The target is the histone acetyltransferase Rv0428c-like SH3 domain-containing protein.

Target sequence: MTMPGHLPAGLAPGMRVVIRYLVSPGGSATDALGVLLSRDEHRCAVETRRGPVTIDLSAIVAAKQVPPPPERRRAPRPGTADGSSTGGV

Starting antibody Fv, numbered sequentially along each chain: VH: EVQLVESGGVVVQPGGSLRLSCAASGFSLSGYTMSWVRQAPGKGLEWVSLISPTGSYIYYADSVKGRFTISRDNSKNSLYLQMSSLRAEDTALYYCASETFDVIKGQLYRKEVWGKGTTVTVSS VL: DIQMTQSPSSLSASVGDRVTITCQASQVVNDELNWYQQKPGKAPKLLIYDASSLQTGVPSRFSGSGSGTDFTFTISSLQPEDIATYYCQQDYDDTRTFGPGTKVDIK

Co-folded model of the target and the binder:
């Protein structure tokens, strides 16, 4: 579905997406889950619960549209515990 | 060249209202979480409010809930703070700040910009 | 709101000394703890984010450690330009609470 280093053409700003990207060279990957804010030929930006992250397309491993989350009655928590399982920084 | 410039701080009476503005230049606010942080004379930093790029996440400190409203207009590259029911303890220098994360060549970077602040004095 | 405390409230040390500041959160904030430096008349400057990550352009003599509720900020060799007030800040929950600050002076 997703070619490495590319963002599928069908993903447009305003869609809810999950983008898996590399956080270190040859290293671990993590996910950006949220609303696609923008994209161009080199980069894209996602508004996650923890805040916005802008990602070089070359770092993308996989990306897809995802359904809306189940509705909750509390304010969203920041995406604070989404750190890489390998400890990339 | 990259800067945030706050404006609108004046002397105002208790119970009054005031709108602060923050204009960005040299970069686009649209990719940033924006915050207001204040500092009373001779005191520490106090976070006031934040707003995410789309406005989907808006939060306030307990001390200002119900009295202050944060907003942004990305087309004008600006952040606002509408303050009402002002009290003497709201007297402070109000900073505008921005934050985001970039992943460049597989490395995670945090980016922040702070303004120099605008002074609000609540005094009869 | 999560409450933050810092210790000590102020300190004086000599150039070259190791300086340690502690910060405690009223509830668990995992690693979501930042350290800011503020010099007189200037806006705050981020030094450390996520407990131990050094911000780009910040000298390596600054470091942070800890997790959960207890955090430590260290200046390995105090320099004259490090005279400032240092603040911890949690960004774990919906808010961004600062600690009360620690003023650092040179003897």
């Amino acid at each position: 579905m997703t070619m490495p280093g590319h963002l599928p053409a069908g993903l447009a700003p305003g869609m809810r997406v999950v983008i898996r990207y590399l956080v270190s060279p040859g290293g671990s990957a993590t996910d950006a889950l949220g609303v696609l804010l923008s994209r161009d030929e080199h980069r894209c930006a996602v508004e996650t619960r923890r805040g916005p992250v802008t990602i070089d397309l070359s770092a993308i491993v996989a990306a897809k549209q995802v359904p809306p989350p189940p509705e909750r009655r509390r304010a969203p928590r920041p995406g604070t515990a989404d750190g890489s399982s390998t400890g990339g920084v | 060249e990259v800067q945030l410039v706050e404006s609108g701080g004046v002397v105002v009476q208790p119970g009054g209202s005031l709108r602060l503005s923050c204009a960005a230049s040299g970069f686009s606010l649209s990719g940033y979480t924006m915050s207001w942080v204040r500092q009373a004379p001779g005191k520490g930093l106090e976070w006031v409010s934040l707003i995410s790029p789309t406005g989907s996440y808006i939060y306030y400190a307990d001390s200002v809930k119900g009295r202050f409203t944060i907003s942004r207009d990305n087309s004008k590259n600006s952040l606002y703070l509408q303050m009402s029911s002002l009290r003497a303890e709201d007297t402070a220098l109000y900073y505008c700040a921005s934050e985001t994360f970039d992943v460049i060549k597989g490395q995670l970077y945090r980016k922040e910009v702070w303004g120099k602040g605008t002074t609000v004095t609540v005094s009869s | 709101d999560i409450q933050m405390t810092q210790s000590p409230s102020s300190l004086s040390a000599s150039v070259g000394d190791r300086v340690t500041i502690t910060c405690q959160a009223s509830q668990v904030v995992n690693d979501e703890l930042n350290w800011y430096q503020q010099k007189p008349g200037k806006a705050p400057k981020l030094l450390i984010y996520d407990a131990s990550s050094l911000q780009t352009g910040v000298p390596s003599r600054f470091s942070g450690s800890g997790s959960g509720t207890d955090f430590t900020f260290t200046i390995s060799s105090l320099q004259p330009e490090d005279i400032a007030t240092y603040y911890c800040q949690q960004d774990y929950d919906d808010t961004r609470t600062f600690g009360p600050g620690t003023k650092v002076d040179i003897k």

Every structure and binding effect described here is predicted by computation rather than measured.

The first step combines VH p.Thr33Glu and VH p.Asp102Glu. VH Thr33 grazes the target's Gly51 and Pro52, and VH Asp102 forms a salt bridge with Arg43 (residues without VH or VL are the target's). The predicted effect is strongly negative. No reliable pose emerges. The longer acids may crowd the interface or misalign the salt bridge, but their roles cannot be separated.

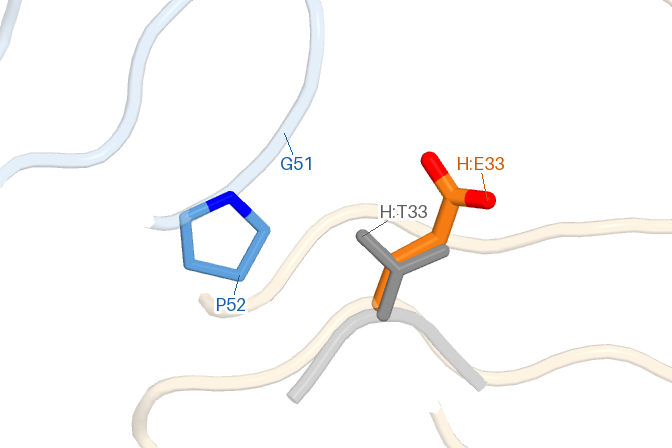
VH p.Thr33Glu overlaid on the earlier pose near Gly51 and Pro52, with the old side chain gray, the new one orange and target residues blue. Here and below, any dashes link polar atoms that lie close in one sampled model; the text goes by what most predictions agree on, which may be fewer bonds.

Next come VH p.Tyr32His and VH p.Phe101Leu. VH Tyr32 brushes Pro52, while VH Phe101 rests against Val53 and makes backbone hydrogen bonds with Pro52 and Thr54. The pair has a negative predicted effect and leaves the pose uncertain. Smaller side chains may support this pairing with the target's strand less well.

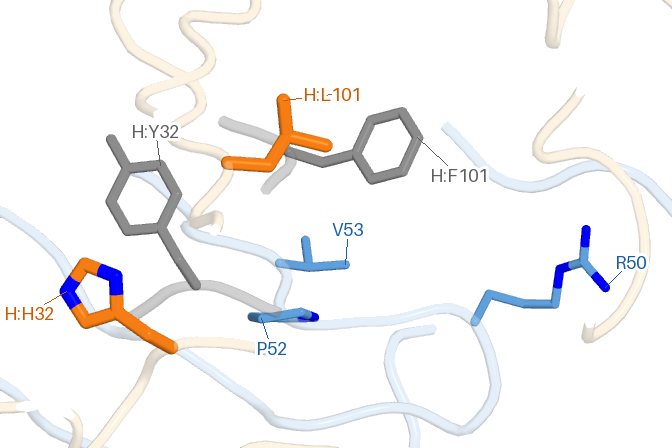
VH p.Tyr32His and VH p.Phe101Leu with Arg50, Pro52 and Val53.

VH p.Phe101Tyr revisits that strand contact, together with VH p.Leu108Phe, where the leucine only skims Val23. The predicted effect is negative by a wide margin. With no dependable pose, added bulk in CDR-H3 is only a possible cause.

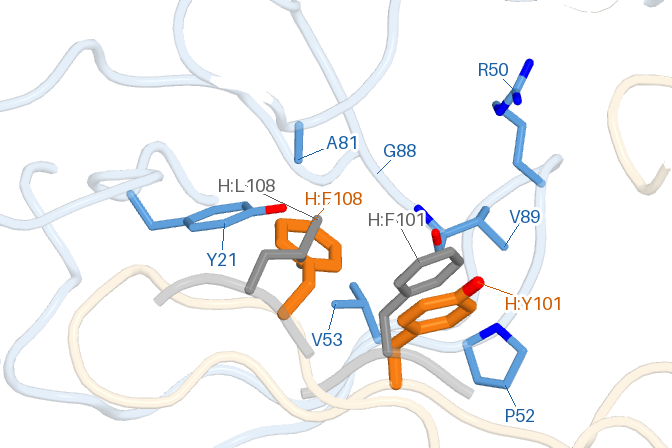
VH p.Phe101Tyr and VH p.Leu108Phe with Tyr21, Pro52 and Val53.

VL p.Tyr92Leu replaces a CDR-L3 tyrosine that has no lasting target contact. Its predicted effect is negative. The variant cannot be placed with confidence, and the contacts do not explain why.

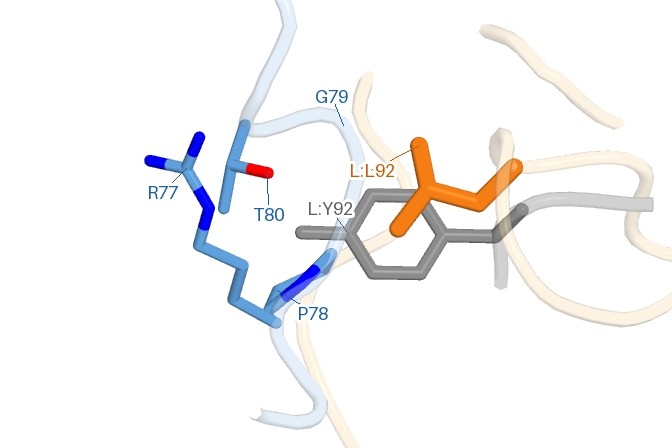
VL p.Tyr92Leu near Arg77, Pro78, Gly79 and Thr80.

The fifth step pairs VH p.Leu108Val with VL p.Glu32His, changing residues that lightly touch Val23 and Arg50, respectively. A large negative effect is predicted. The pose becomes unreliable, which such faint original contacts do little to explain.

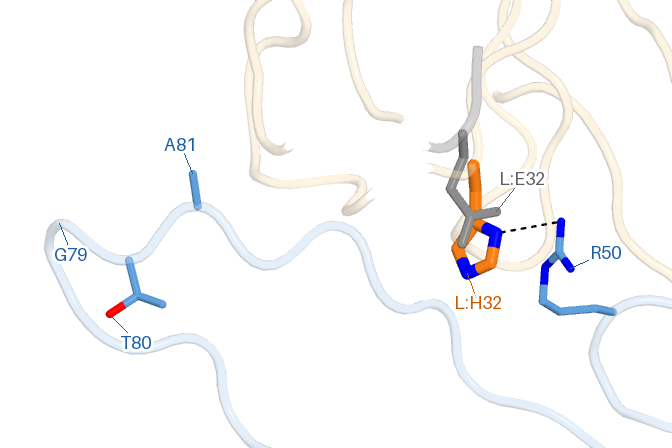
VL p.Glu32His near Arg50, Thr80 and Ala81.

VH p.Thr100Glu is tried alongside VH p.Phe101Tyr. The threonine hydrogen-bonds to the backbone of Pro52, and the phenylalanine lies on Val53. Here the predicted effect is sharply negative, with no trustworthy pose. Glutamate cannot donate a hydrogen bond as threonine does, though the tyrosine, present in an earlier setback too, may equally be responsible.

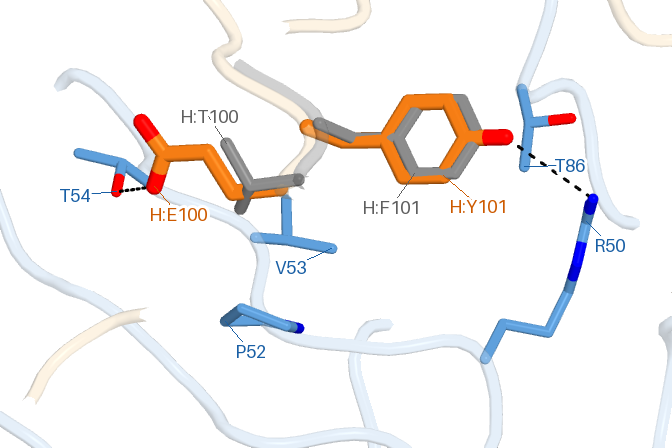
VH p.Thr100Glu and VH p.Phe101Tyr with Pro52, Val53 and Thr54.

In CDR-L1, VL p.Asn30Asp and VL p.Glu32Lys alter an asparagine with no steady contact and a glutamate at the edge of Arg50. The predicted effect is positive, and both mutations enter the best design so far. The pose shifts: VL Lys32 packs against Arg50 despite their like charges, VH Ser52 gains packing on Glu47, and VL Asp30 makes no regular contact. The better fit may outweigh the repulsion, but neither mutation can be credited alone.

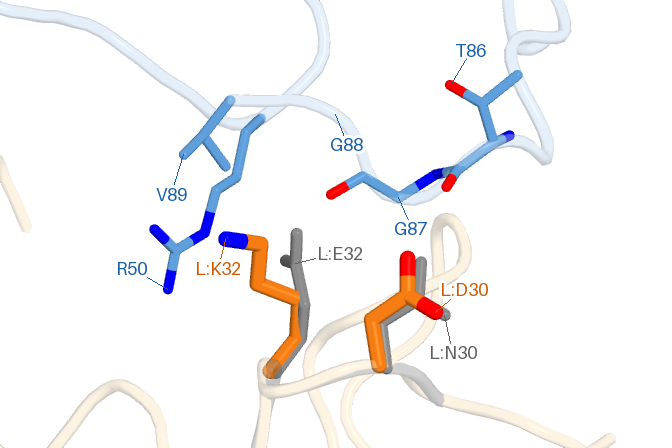
VL p.Asn30Asp and VL p.Glu32Lys, with the designs superposed, near Arg50, Gly88 and Val89.

VH p.Tyr59Lys and VH p.Leu108Ile follow, at residues that just reach Thr80 and Val23, respectively. Against the best design so far, the predicted effect is heavily negative. No convincing pose is found. Every replacement of VH Leu108 has fared poorly, but always beside another mutation, so the cause stays open.

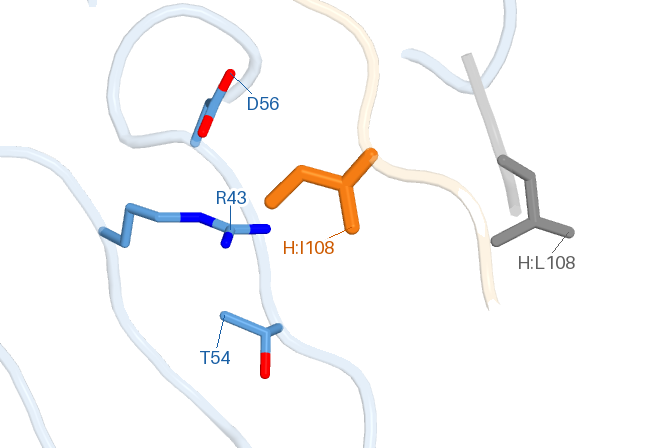
VH p.Leu108Ile overlaid on the earlier pose near Arg43, Thr54 and Asp56.

VL p.Asp50Gln changes a CDR-L2 aspartate that forms a salt bridge with the target's Arg50. The predicted effect is positive, so the mutation is kept. The glutamine has no steady contact at this stage, and the pose moves again. Giving up the bridge may let the antibody settle more favorably around the arginine.

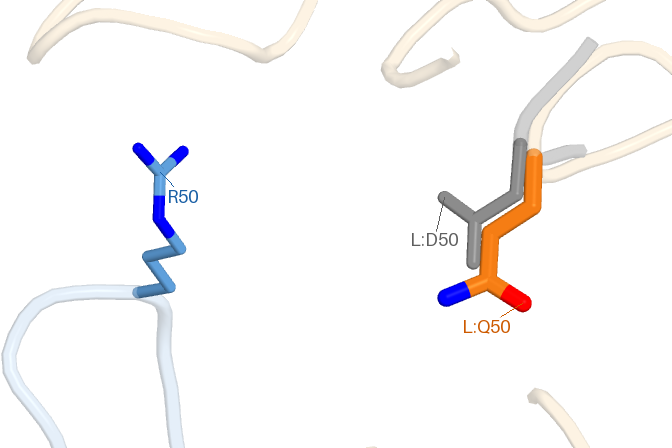
VL p.Asp50Gln with the target's Arg50.

At the base of CDR-H3, VH p.Glu99Tyr replaces a glutamate that only grazes Pro52. This step has a large positive predicted effect and yields the best design so far. In a shifted pose, the tyrosine lies against Arg50 and Gly51 and hydrogen-bonds to the Arg50 backbone. VH Tyr57 also gains packing on Thr48, as does VL Lys32 on Arg50. A flat ring tipped with a hydroxyl probably suits the exposed backbone of this target loop.

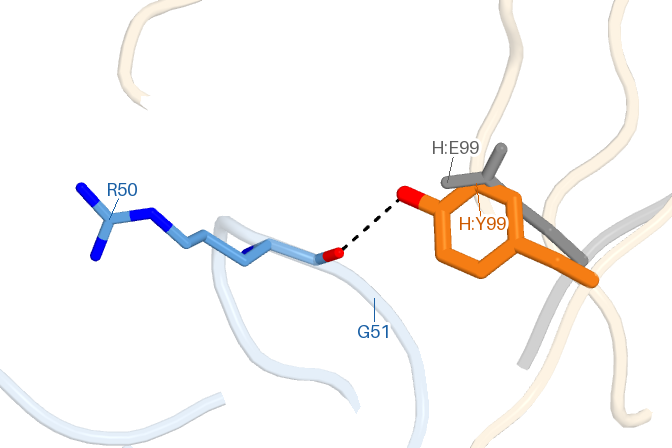
VH p.Glu99Tyr with Arg50 and Gly51.

VH p.Tyr99Val then changes that tyrosine, joined by VL p.Arg96Leu, whose arginine brushes Arg49 and Arg50. The predicted effect is strongly negative. Both new side chains pack on Val89 at the target's C-terminus, the leucine also meets Gly88, and VL Gln89 gains contacts with Val89. However, the tyrosine's contacts vanish, as do the VH Lys105 backbone bond to Asp56 and the VL Lys32 packing on Arg50. Contacts with the tail seem a poor substitute.

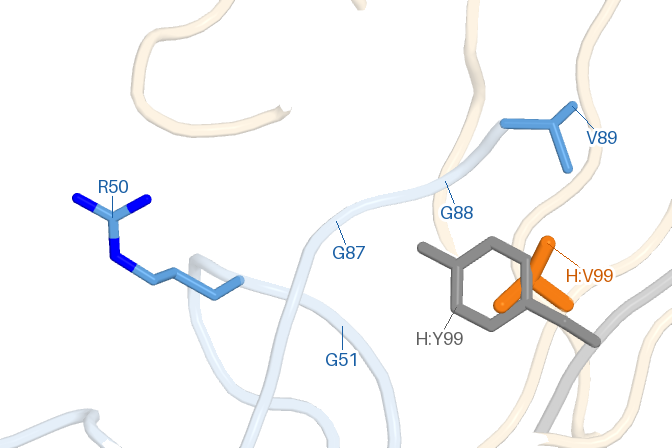
VH p.Tyr99Val with Arg50, Gly51 and Val89.

VH p.Gly106Met adds a side chain where CDR-H3 makes a backbone hydrogen bond with Ser24. The effect is predicted to be very negative, and the pose is no longer dependable. A hydrophobic methionine may favor a different loop arrangement, though no contacts confirm this.

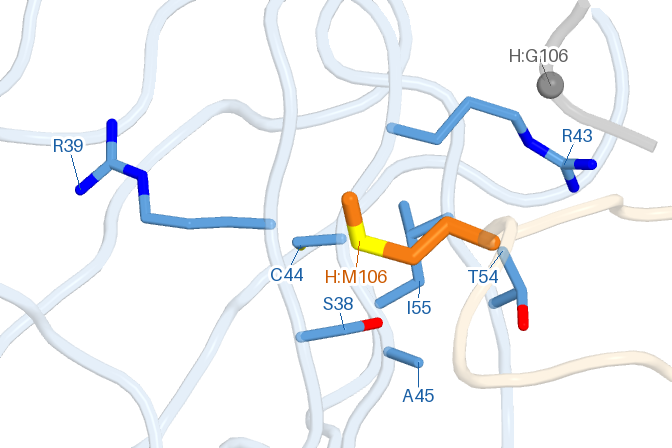
VH p.Gly106Met overlaid on the earlier pose near Arg43, Thr54 and Ile55.

In CDR-H2, VH p.Ser56Leu replaces a serine in faint contact with Glu47. The predicted effect is about neutral, and the serine stays. Leucine merely skims Val35 and Glu47, while VH Lys105 loses its bond to Asp56. The extra carbon apparently finds little to pack against.

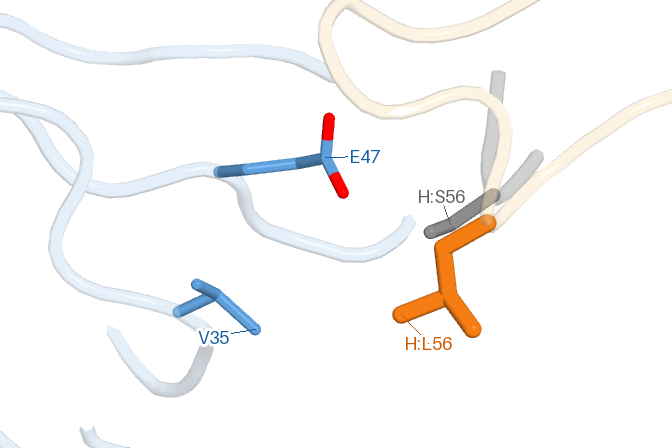
VH p.Ser56Leu with Val35 and Glu47.

VH p.Gly106Arg returns to the glycine bonded to Ser24, accompanied by VL p.Thr95Pro at a position with no steady contact. Together they have a positive predicted effect, and both are carried forward. The arginine keeps the backbone bond and packs on Leu22, while the proline makes no regular contact. VH Ser56 now hydrogen-bonds to Glu47, VH Leu108 meets Gly88 and VL Asp31 bonds to the Gly87 backbone, although VH Tyr57 leaves Glu47 and Thr48. Unlike methionine, arginine has a charged tip suited to solvent, which may help, but the proline could also contribute by stiffening CDR-L3.

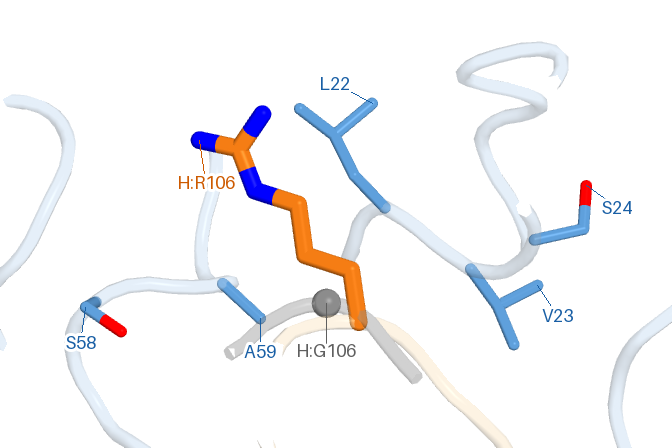
VH p.Gly106Arg with Leu22, Val23 and Ser24.

VL p.Asp91Ser removes an acid that only lightly touches Arg50. A large negative effect is predicted, and no reliable pose remains. So slight a contact does not account for this, though the charge may help offset the nearby arginines.

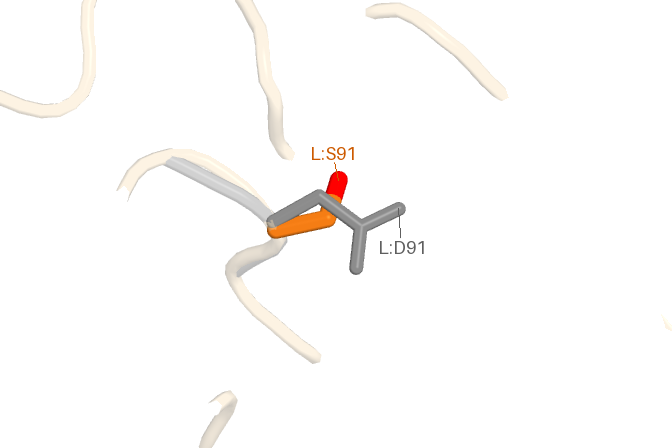
VL p.Asp91Ser overlaid on the earlier pose, with no target residue close enough to draw.

VH p.Thr33Asn changes the threonine that grazes Gly51 and Pro52. The predicted effect is negligible, so the threonine is retained. Asparagine packs on Pro52, suggesting that a modest neutral side chain fits here without adding much.

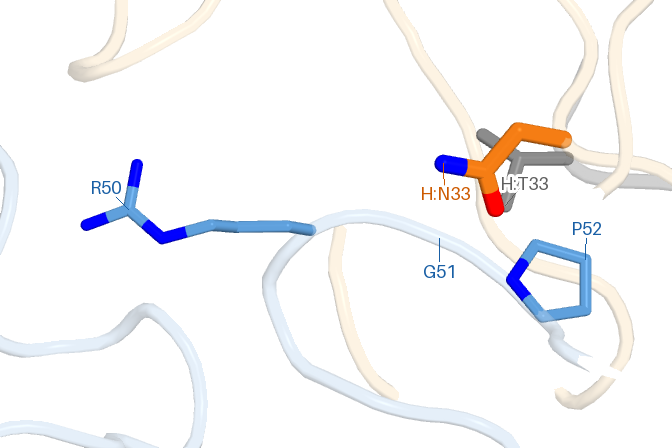
VH p.Thr33Asn with Arg50, Gly51 and Pro52.

The best design overall carries VH p.Glu99Tyr and p.Gly106Arg with VL p.Asn30Asp, p.Glu32Lys, p.Asp50Gln and p.Thr95Pro. Its interface is modelled with confidence, and its predicted binding is far better than the starting design's.

Final sequence: VH: EVQLVESGGVVVQPGGSLRLSCAASGFSLSGYTMSWVRQAPGKGLEWVSLISPTGSYIYYADSVKGRFTISRDNSKNSLYLQMSSLRAEDTALYYCASYTFDVIKRQLYRKEVWGKGTTVTVSS VL: DIQMTQSPSSLSASVGDRVTITCQASQVVDDKLNWYQQKPGKAPKLLIYQASSLQTGVPSRFSGSGSGTDFTFTISSLQPEDIATYYCQQDYDDPRTFGPGTKVDIK

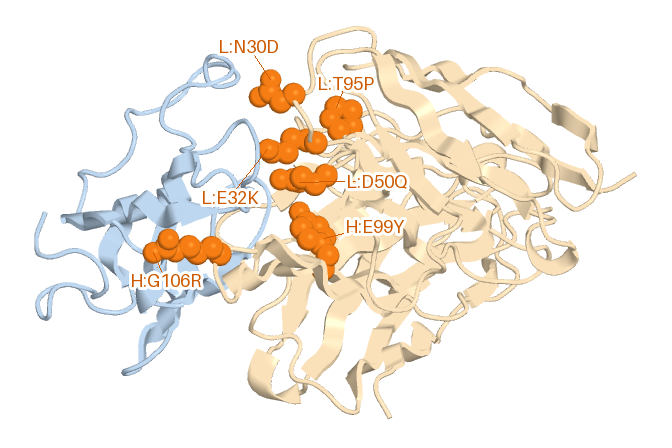
The final complex, with the target pale blue, the binder pale orange and mutated side chains as orange spheres.

The predictions favor a CDR-H3 that pairs backbone to backbone with the target's Pro52–Asp56 strand. Along it, they retain a hydrogen-bonding VH Thr100, hydrophobic VH Phe101 on Val53, acidic VH Asp102 at Arg43 and hydrophobic VH Val103 against Tyr21 and Ile55. VH Arg106 extends the contact to Leu22 and Ser24. In CDR-H2, the small hydroxyl residues VH Ser52, Thr54 and Ser56 bond to the target's Glu47, while VH Pro53 packs on Leu37.

At the Arg49–Gly51 loop, the favored chemistry is aromatic packing and hydrogen bonding to the backbone, led by VH Tyr99, the clearest single predicted gain. VL Tyr92 also packs on Arg50 in the final model, and VL Asp93 forms a salt bridge with Arg49. Polar VL Asp31, Lys32 and Gln50 bond to the backbone of the target's tail, with VH Leu108 packed against it.

Charge matching alone is a poor guide, since neutral glutamine is preferred to aspartate at VL position 50 while VL Asp91 is best kept. The predictions argue against leucine at VL position 92, methionine at VH position 106 and trading contacts at Arg50 for contacts with the tail. Less certainly, because those mutations come only in pairs, they also discourage changing VH Thr100, Phe101, Asp102 or Leu108.